The target was a Rho termination factor N-terminal domain-containing protein from Sphingomonas.

Target sequence, possibly a single domain: MKKIYLIGAAMVGTKLRYPSDGVIETSPEQADDLVKAGLARVDDLDSLKVDELRAIALAESVSVGPAVLKDDLIAAIRARRQNKA

Starting nanobody, numbered sequentially along its chain: QVQLQESGGGLVQAGGSLRLSCVASGRTSNLDINVWFRQAPGKERKFVAAIAGRITVYAESVKGRFTISRDNAKNTVHLQMNSLKPEDTAVYYCHSIDSSTGEEYWGKGTQVTVSS

This is the structural model for those sequences.
Amino acid sequence: MKKIYLIGAAMVGTKLRYPSDGVIETSPEQADDLVKAGLARVDDLDSLKVDELRAIALAESVSVGPAVLKDDLIAAIRARRQNKA
Amino acid sequence: QVQLQESGGGLVQAGGSLRLSCVASGRTSNLDINVWFRQAPGKERKFVAAIAGRITVYAESVKGRFTISRDNAKNTVHLQMNSLKPEDTAVYYCHSIDSSTGEEYWGKGTQVTVSS
């Protein structure tokens, strides 16, 4: 199983899914197909260090405080991705 | 205290290349998040690129043309800018974040002007 997040509405298996669904776990094959089609991106946030997560937060316009915990930073990035149209 | 100093800006023709450098001095041991921003006249300062650990991220407008890198031995961050366009004209700012304190530091900026 691989974690992804959607860029826009897409079929995942037999179900129409949306960016508002948040993190989706699916087969590696389907994840690769969706990423190649430009419909999804890989969510690998759990494997990253806090510094790396802060760089992503900056790039994605996620505002966080200076003393944020890793789990809170991941949640903030995921929430931003979920709320993007 | 940390001081950041950009260099490498200038005037270049469209399609050309420039390499910006940002040298950090002072208490630099935890400057683990390094960022380039740019600000065009009359516009907001905008994110260009960031590097932290093995992660690099880029604004969509510069992907494939710009490359951020870091030389830890020299406390220097670079921005290689290729295939420059007039819309890349801006003051480029180096920005660093101390990973232990969350303190943020900014350089004074370097002008990049791309003529058509």

All structures and outcomes were predicted computationally, and none was tested by experiment.

As a result of the first swap, I33→R in the binder's CDR1, much of the predicted affinity was lost. The isoleucine had rested against target D51 and R54, whereas the variant could not be placed reliably on the target. Arginine might have paired with D51, but its length and the like charge of target R54 probably outweighed that attraction.

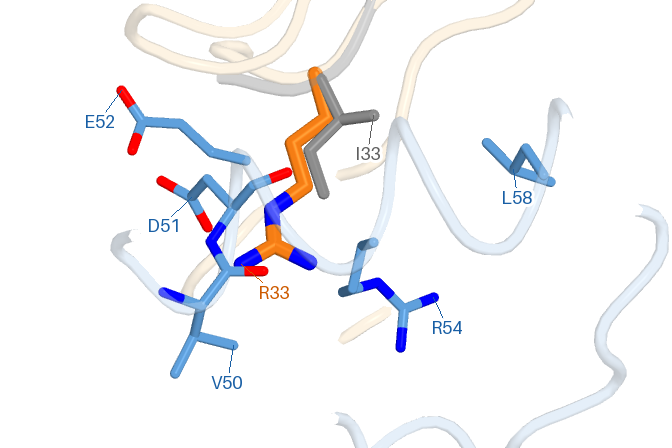
I33→R laid onto the earlier pose, with the old side chain gray, the new one orange, and target residues including D51, R54 and L58 blue. Each close-up shows one of several predicted models, with close polar atoms joined by dashes; the description keeps to bonds found in a majority of the models.

The next step, R54→I in CDR2, was predicted to underperform the running best by a wide margin. Binder R54 had formed a backbone hydrogen bond with target E52, and no dependable binding arrangement survived its replacement. A branched, uncharged residue may have altered the loop while removing a favorable charge near the glutamate.

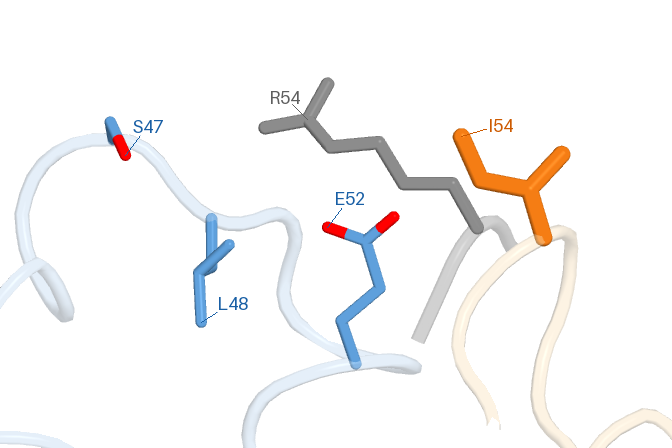
Binder R54→I near target S47, L48 and E52.

Swapped into the running best, I33→F + A50→M + G53→Y + R54→H severely impaired modelled binding. Binder I33 had met target D51 and R54, while in CDR2, A50 had met target A55, and G53 and R54 had adjoined target E52. No clear complex emerged afterwards. Three larger side chains plausibly crowded the target's helix, although no single swap could be blamed.

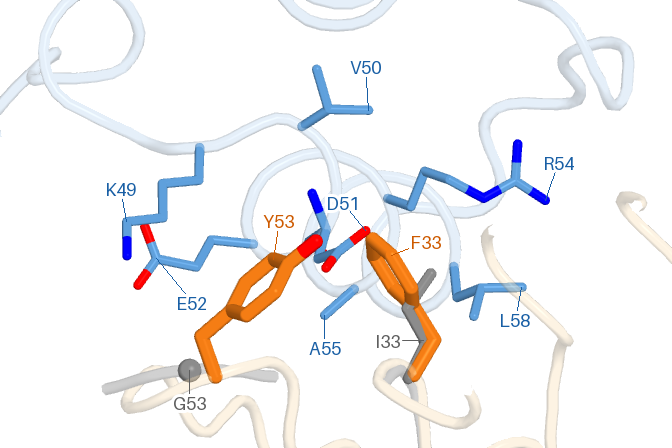
I33→F + G53→Y laid onto the earlier pose, near target D51, E52, R54 and A55.

For N30→G + A52→G + I55→S + E104→D, computed binding was far lower. Binder N30 and E104 had no stable partners, but A52 had lain against target D51 and E52, and I55 against L48 and E52. The variant's placement was uncertain, perhaps because trimming both CDR2 side chains removed nonpolar surface and loosened the loop.

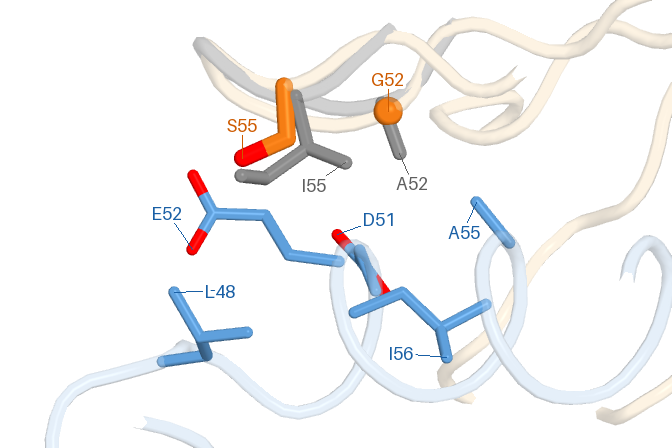
A52→G + I55→S laid onto the earlier pose, near target L48, D51 and E52.

In the model, I33→V + R54→D + I55→V + S99→D appeared to leave the binder much worse at binding. The valines shortened two contacting side chains, and the aspartates fell where the binder had approached target E52 and D51. Thinner packing, repulsion between acids, or both could explain why no convincing interface remained.

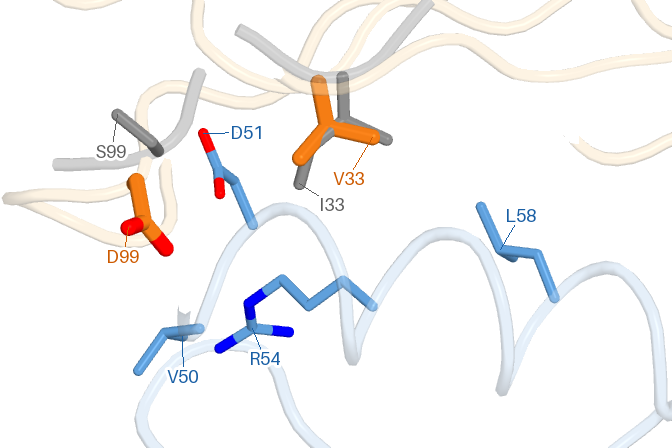
I33→V + S99→D near target V50, D51, R54 and L58.

As a result of G53→V in CDR2, predicted affinity fell sharply. The glycine had only grazed target E52, yet with valine the binder found no settled position. This suggested that the loop needed either the small size of glycine or the backbone angles it permits.

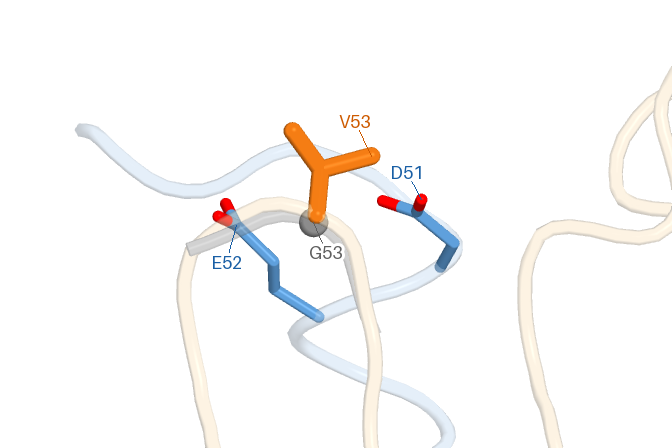
G53→V near target D51 and E52.

Set against the running best, S99→R in CDR3 was predicted to perform far worse. The serine had brushed target D51, and the model offered no trustworthy complex in which arginine paired with that acid. The site may have lacked room for so long a side chain.

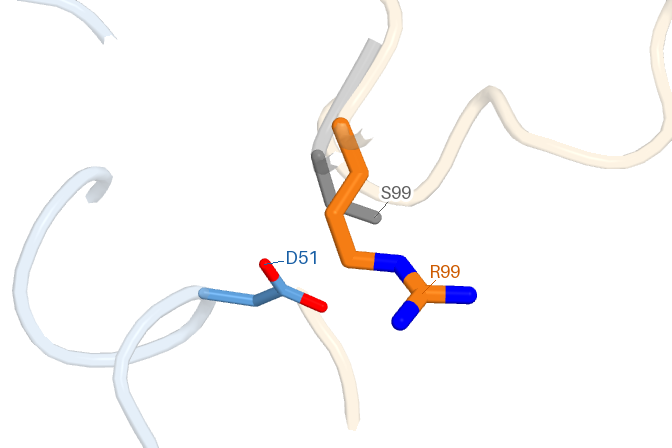
S99→R beside target D51.

Introduced into the running best, I55→T impaired computed binding, though less drastically than the preceding swaps. The isoleucine had leaned on target L48 and E52, and the variant's contacts could not be assigned. Threonine keeps the branch but is shorter and more polar, so it probably covered that surface less well.

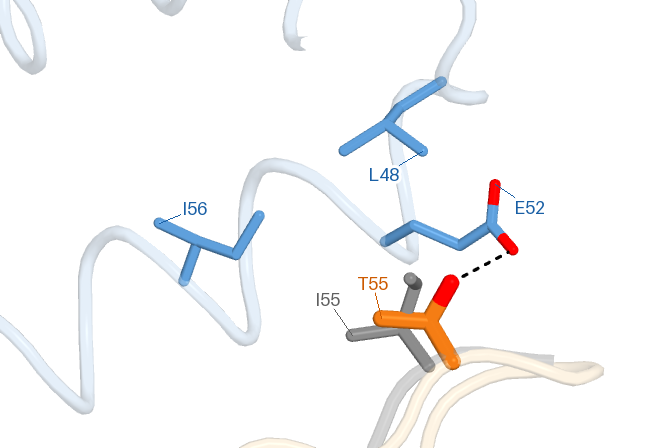
I55→T near target L48, E52 and I56.

For G53→R, predicted binding was much lower. The glycine's faint contact with target E52 gave way to an unresolved complex, despite the acids nearby. Since valine had also fared badly here, the difficulty seemed to lie in giving up glycine, whatever the charge of its replacement.

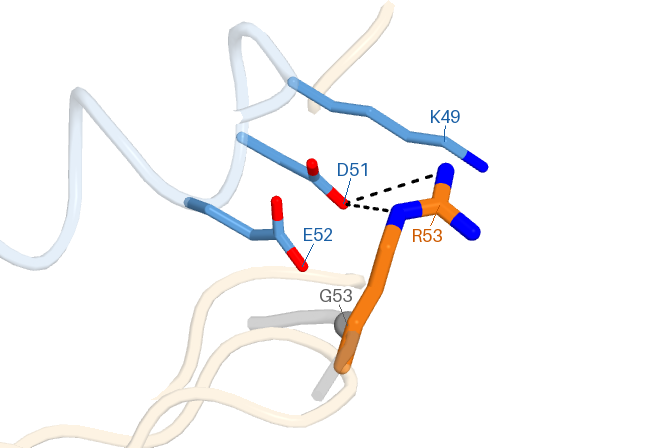
G53→R near target K49, D51 and E52.

In the model, E104→N in CDR3 appeared to make the nanobody a far poorer binder. E104 had made no persistent contact with the target, and the variant had no reliable placement, so the contacts did not explain the loss.

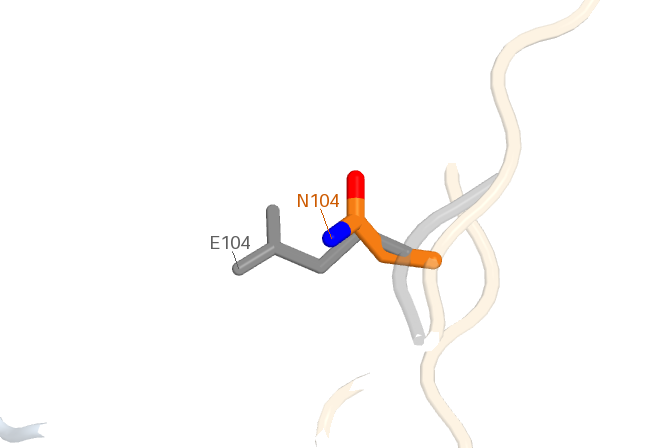
E104→N, with no target residue close enough to be drawn.

As a result of D32→R in CDR1, predicted affinity was gained, and this variant replaced the starting design as the running best. The aspartate had sat close to the like charge of target D51. Arginine touched D51 only lightly, so relief of repulsion was a likelier explanation than a strong new pairing. Elsewhere, binder S99 gained a hydrogen bond to D51, while binder A52 lost its packing against target E52.

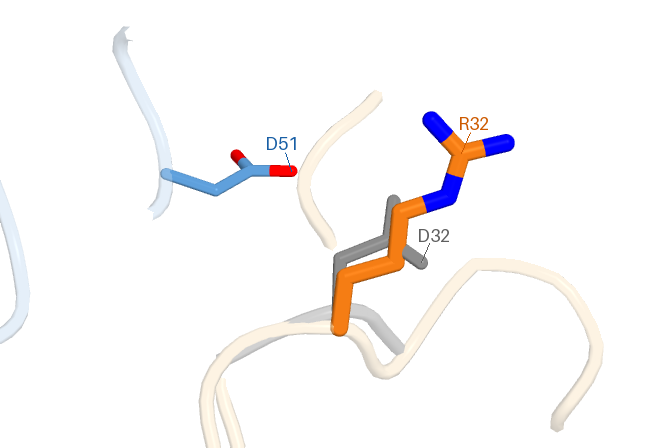
D32→R beside target D51.

The following step, I55→E, was predicted to fall far short of the new running best. Isoleucine's contacts with target L48 and E52 gave way to an undefined interface. Glutamate presumably suited neither neighbor, being charged beside the leucine and repelled by the acid.

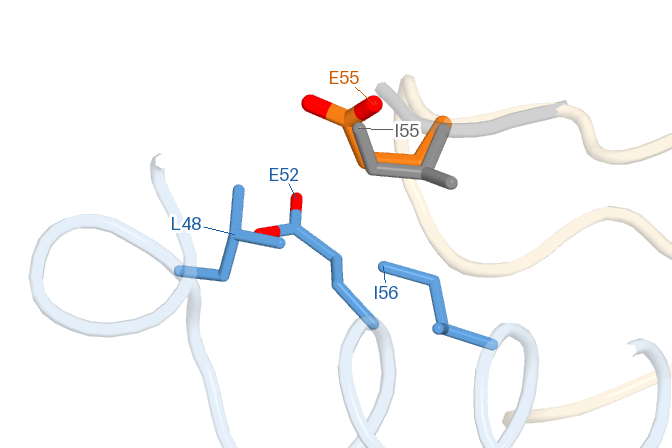
I55→E laid onto the earlier pose, near target L48, E52 and I56.

Swapped into the running best, S99→K greatly weakened modelled binding. It removed the serine that now hydrogen-bonded to target D51, and no credible complex remained. As with arginine, a complementary charge apparently could not compensate for a long side chain at this position.

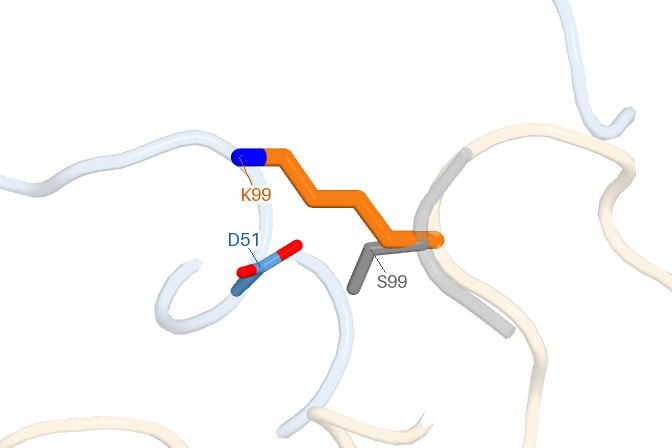
S99→K beside target D51.

For I97→N in CDR3, computed binding was lower. The isoleucine had lightly met target R54 and L58, whereas asparagine held no lasting contact. Binder R32, I33 and V35 gained packing against target D51, A55 and L58, respectively. However, target D51 lost its contact with I33 and its hydrogen bond to S99, and the salt bridge from binder E60 to target R41 disappeared. A nonpolar residue at 97 may have helped to seat the binder.

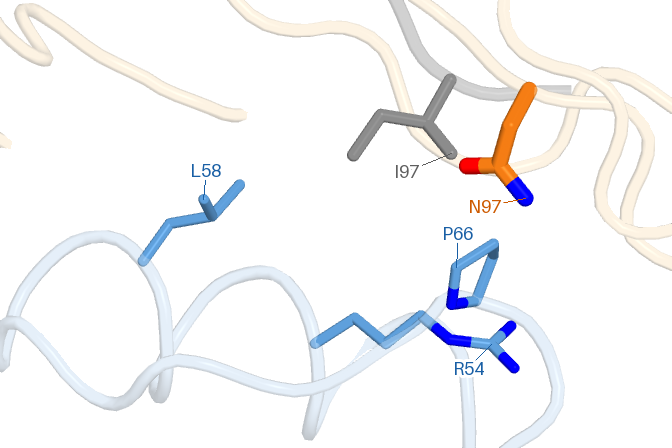
I97→N near target R54, L58 and P66.

In the model, V35→I + A50→D + S99→Y + G102→Y appeared to leave binding far weaker. Binder V35 and G102 had skimmed target L58 and P66, A50 had rested on A55, and S99 had bonded to D51. The variant could not be positioned with confidence. An acid against nonpolar A55 and a bulky ring at 99 were both plausible causes, but neither was tested alone.

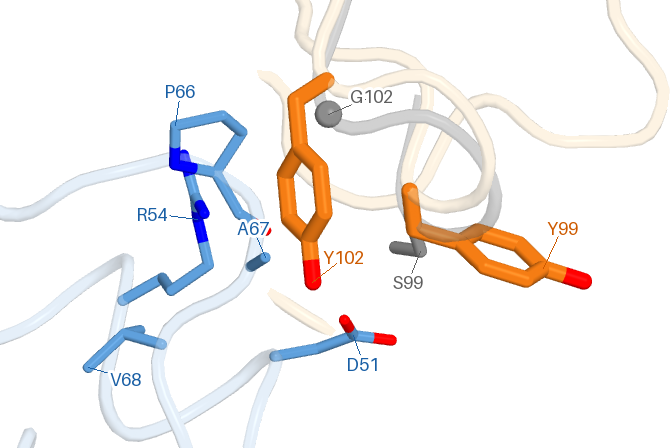
S99→Y + G102→Y laid onto the earlier pose, near target D51, R54 and P66.

As a result of R32→N + A50→W + V57→M + I97→W, predicted affinity dropped steeply. Binder A50 had fitted against target A55, and V57 against I56 and A59, while R32 had made glancing contact with D51, and I97 with target R54 and L58. No well-defined complex remained. Two tryptophans and a methionine may have overfilled the interface, although the lost charge at 32 could also have mattered.

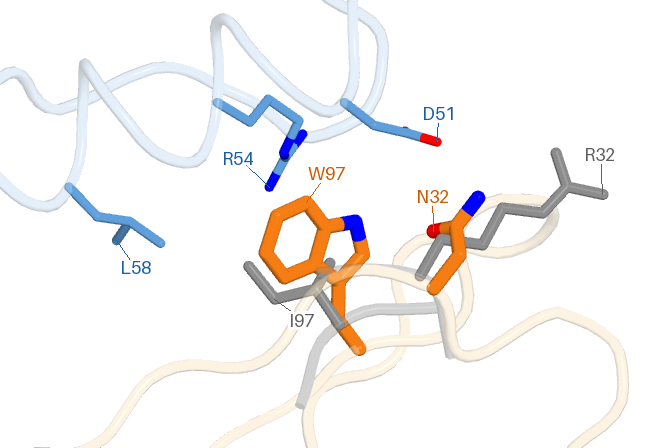
R32→N + I97→W laid onto the earlier pose, near target D51, R54 and L58.

Made alone, R54→D was predicted to underperform the running best heavily. Binder R54 by then held target E52 through both a backbone hydrogen bond and a salt bridge, and the variant's binding position was unclear. Reversing the charge probably turned that attraction into repulsion.

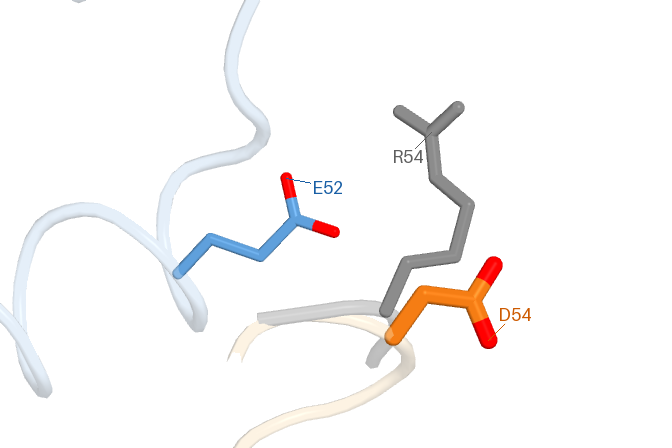
Binder R54→D beside target E52.

Swapped into the running best, I55→L boosted predicted binding and was carried forward. Leucine kept the contact with target E52 and exchanged L48 for I56, while binder R54 lost its backbone hydrogen bond to E52. Given the losses with threonine and glutamate, the position seemed to favor a sizeable nonpolar side chain, with leucine's branching perhaps fitting the helix better.

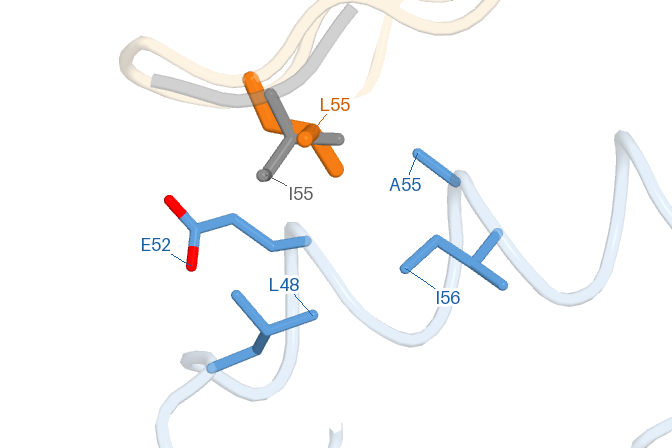
I55→L near target L48, E52, A55 and I56.

For V35→L + V57→I + S99→G + G102→L, computed binding was higher, and all four swaps were kept. Binder L35 settled against target L58, which valine had only grazed, and I57 met target A55, I56 and A59, where valine had by then reached only A59. L102 lay against target R54, replacing glycine's faint contacts with that residue and P66. G99 gave up the hydrogen bond to target D51 and kept only a light touch.

Binder R32, I33 and I97 also gained packing against target D51, A55 and L58, respectively, while framework F47 lost L58. Broader nonpolar coverage of the helix was a reasonable explanation for the gain, although the share of each swap remained unknown.

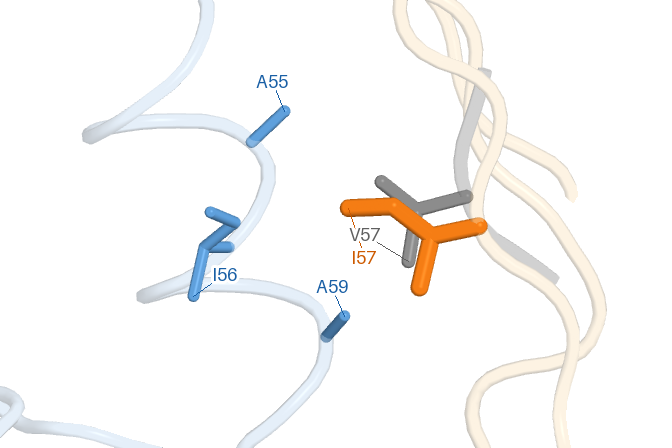
V57→I near target A55, I56 and A59.

The best design overall thus carried D32→R + V35→L + I55→L + V57→I + S99→G + G102→L. It was predicted to bind far better than the starting nanobody, and its interface was modelled with moderate confidence.

Final sequence: QVQLQESGGGLVQAGGSLRLSCVASGRTSNLRINLWFRQAPGKERKFVAAIAGRLTIYAESVKGRFTISRDNAKNTVHLQMNSLKPEDTAVYYCHSIDGSTLEEYWGKGTQVTVSS

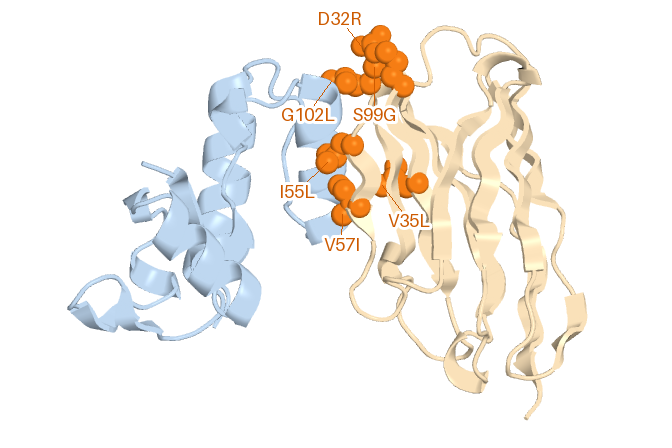
The whole final complex, with the target pale blue, the binder pale orange, and side chains that differ from the start as orange spheres.

Taken together, the predictions favored a binder that covered the target's helical surface from D51 to A59 with medium-sized aliphatic side chains. Binder I33 met target D51, R54 and A55, and L102 also lay against target R54, a reminder that charged residues offer carbon surface too. Binder L35 and I97 shared target L58, while L55 and I57 together spanned E52, A55, I56 and A59. The binder's small A52 sat against D51, and its aromatic F47 against A59.

Positive charge was favored only in particular places. Arginine at binder position 32 replaced a like charge beside target D51 and ultimately formed a salt bridge with it. Arginine was also preferred to isoleucine or aspartate at binder position 54, although it was not among the final contacts. Basic residues at 33, 53 and 99 were strongly disfavored despite the neighboring acids.

The predictions therefore favored keeping glycine at binder position 53, glycine or serine at 99 and, for reasons the contacts did not reveal, glutamate at 104. They argued against acids facing target D51 or E52, against polar residues at binder positions 55 and 97 and, on the weaker evidence of combined swaps, against bulk or charge in place of binder A50.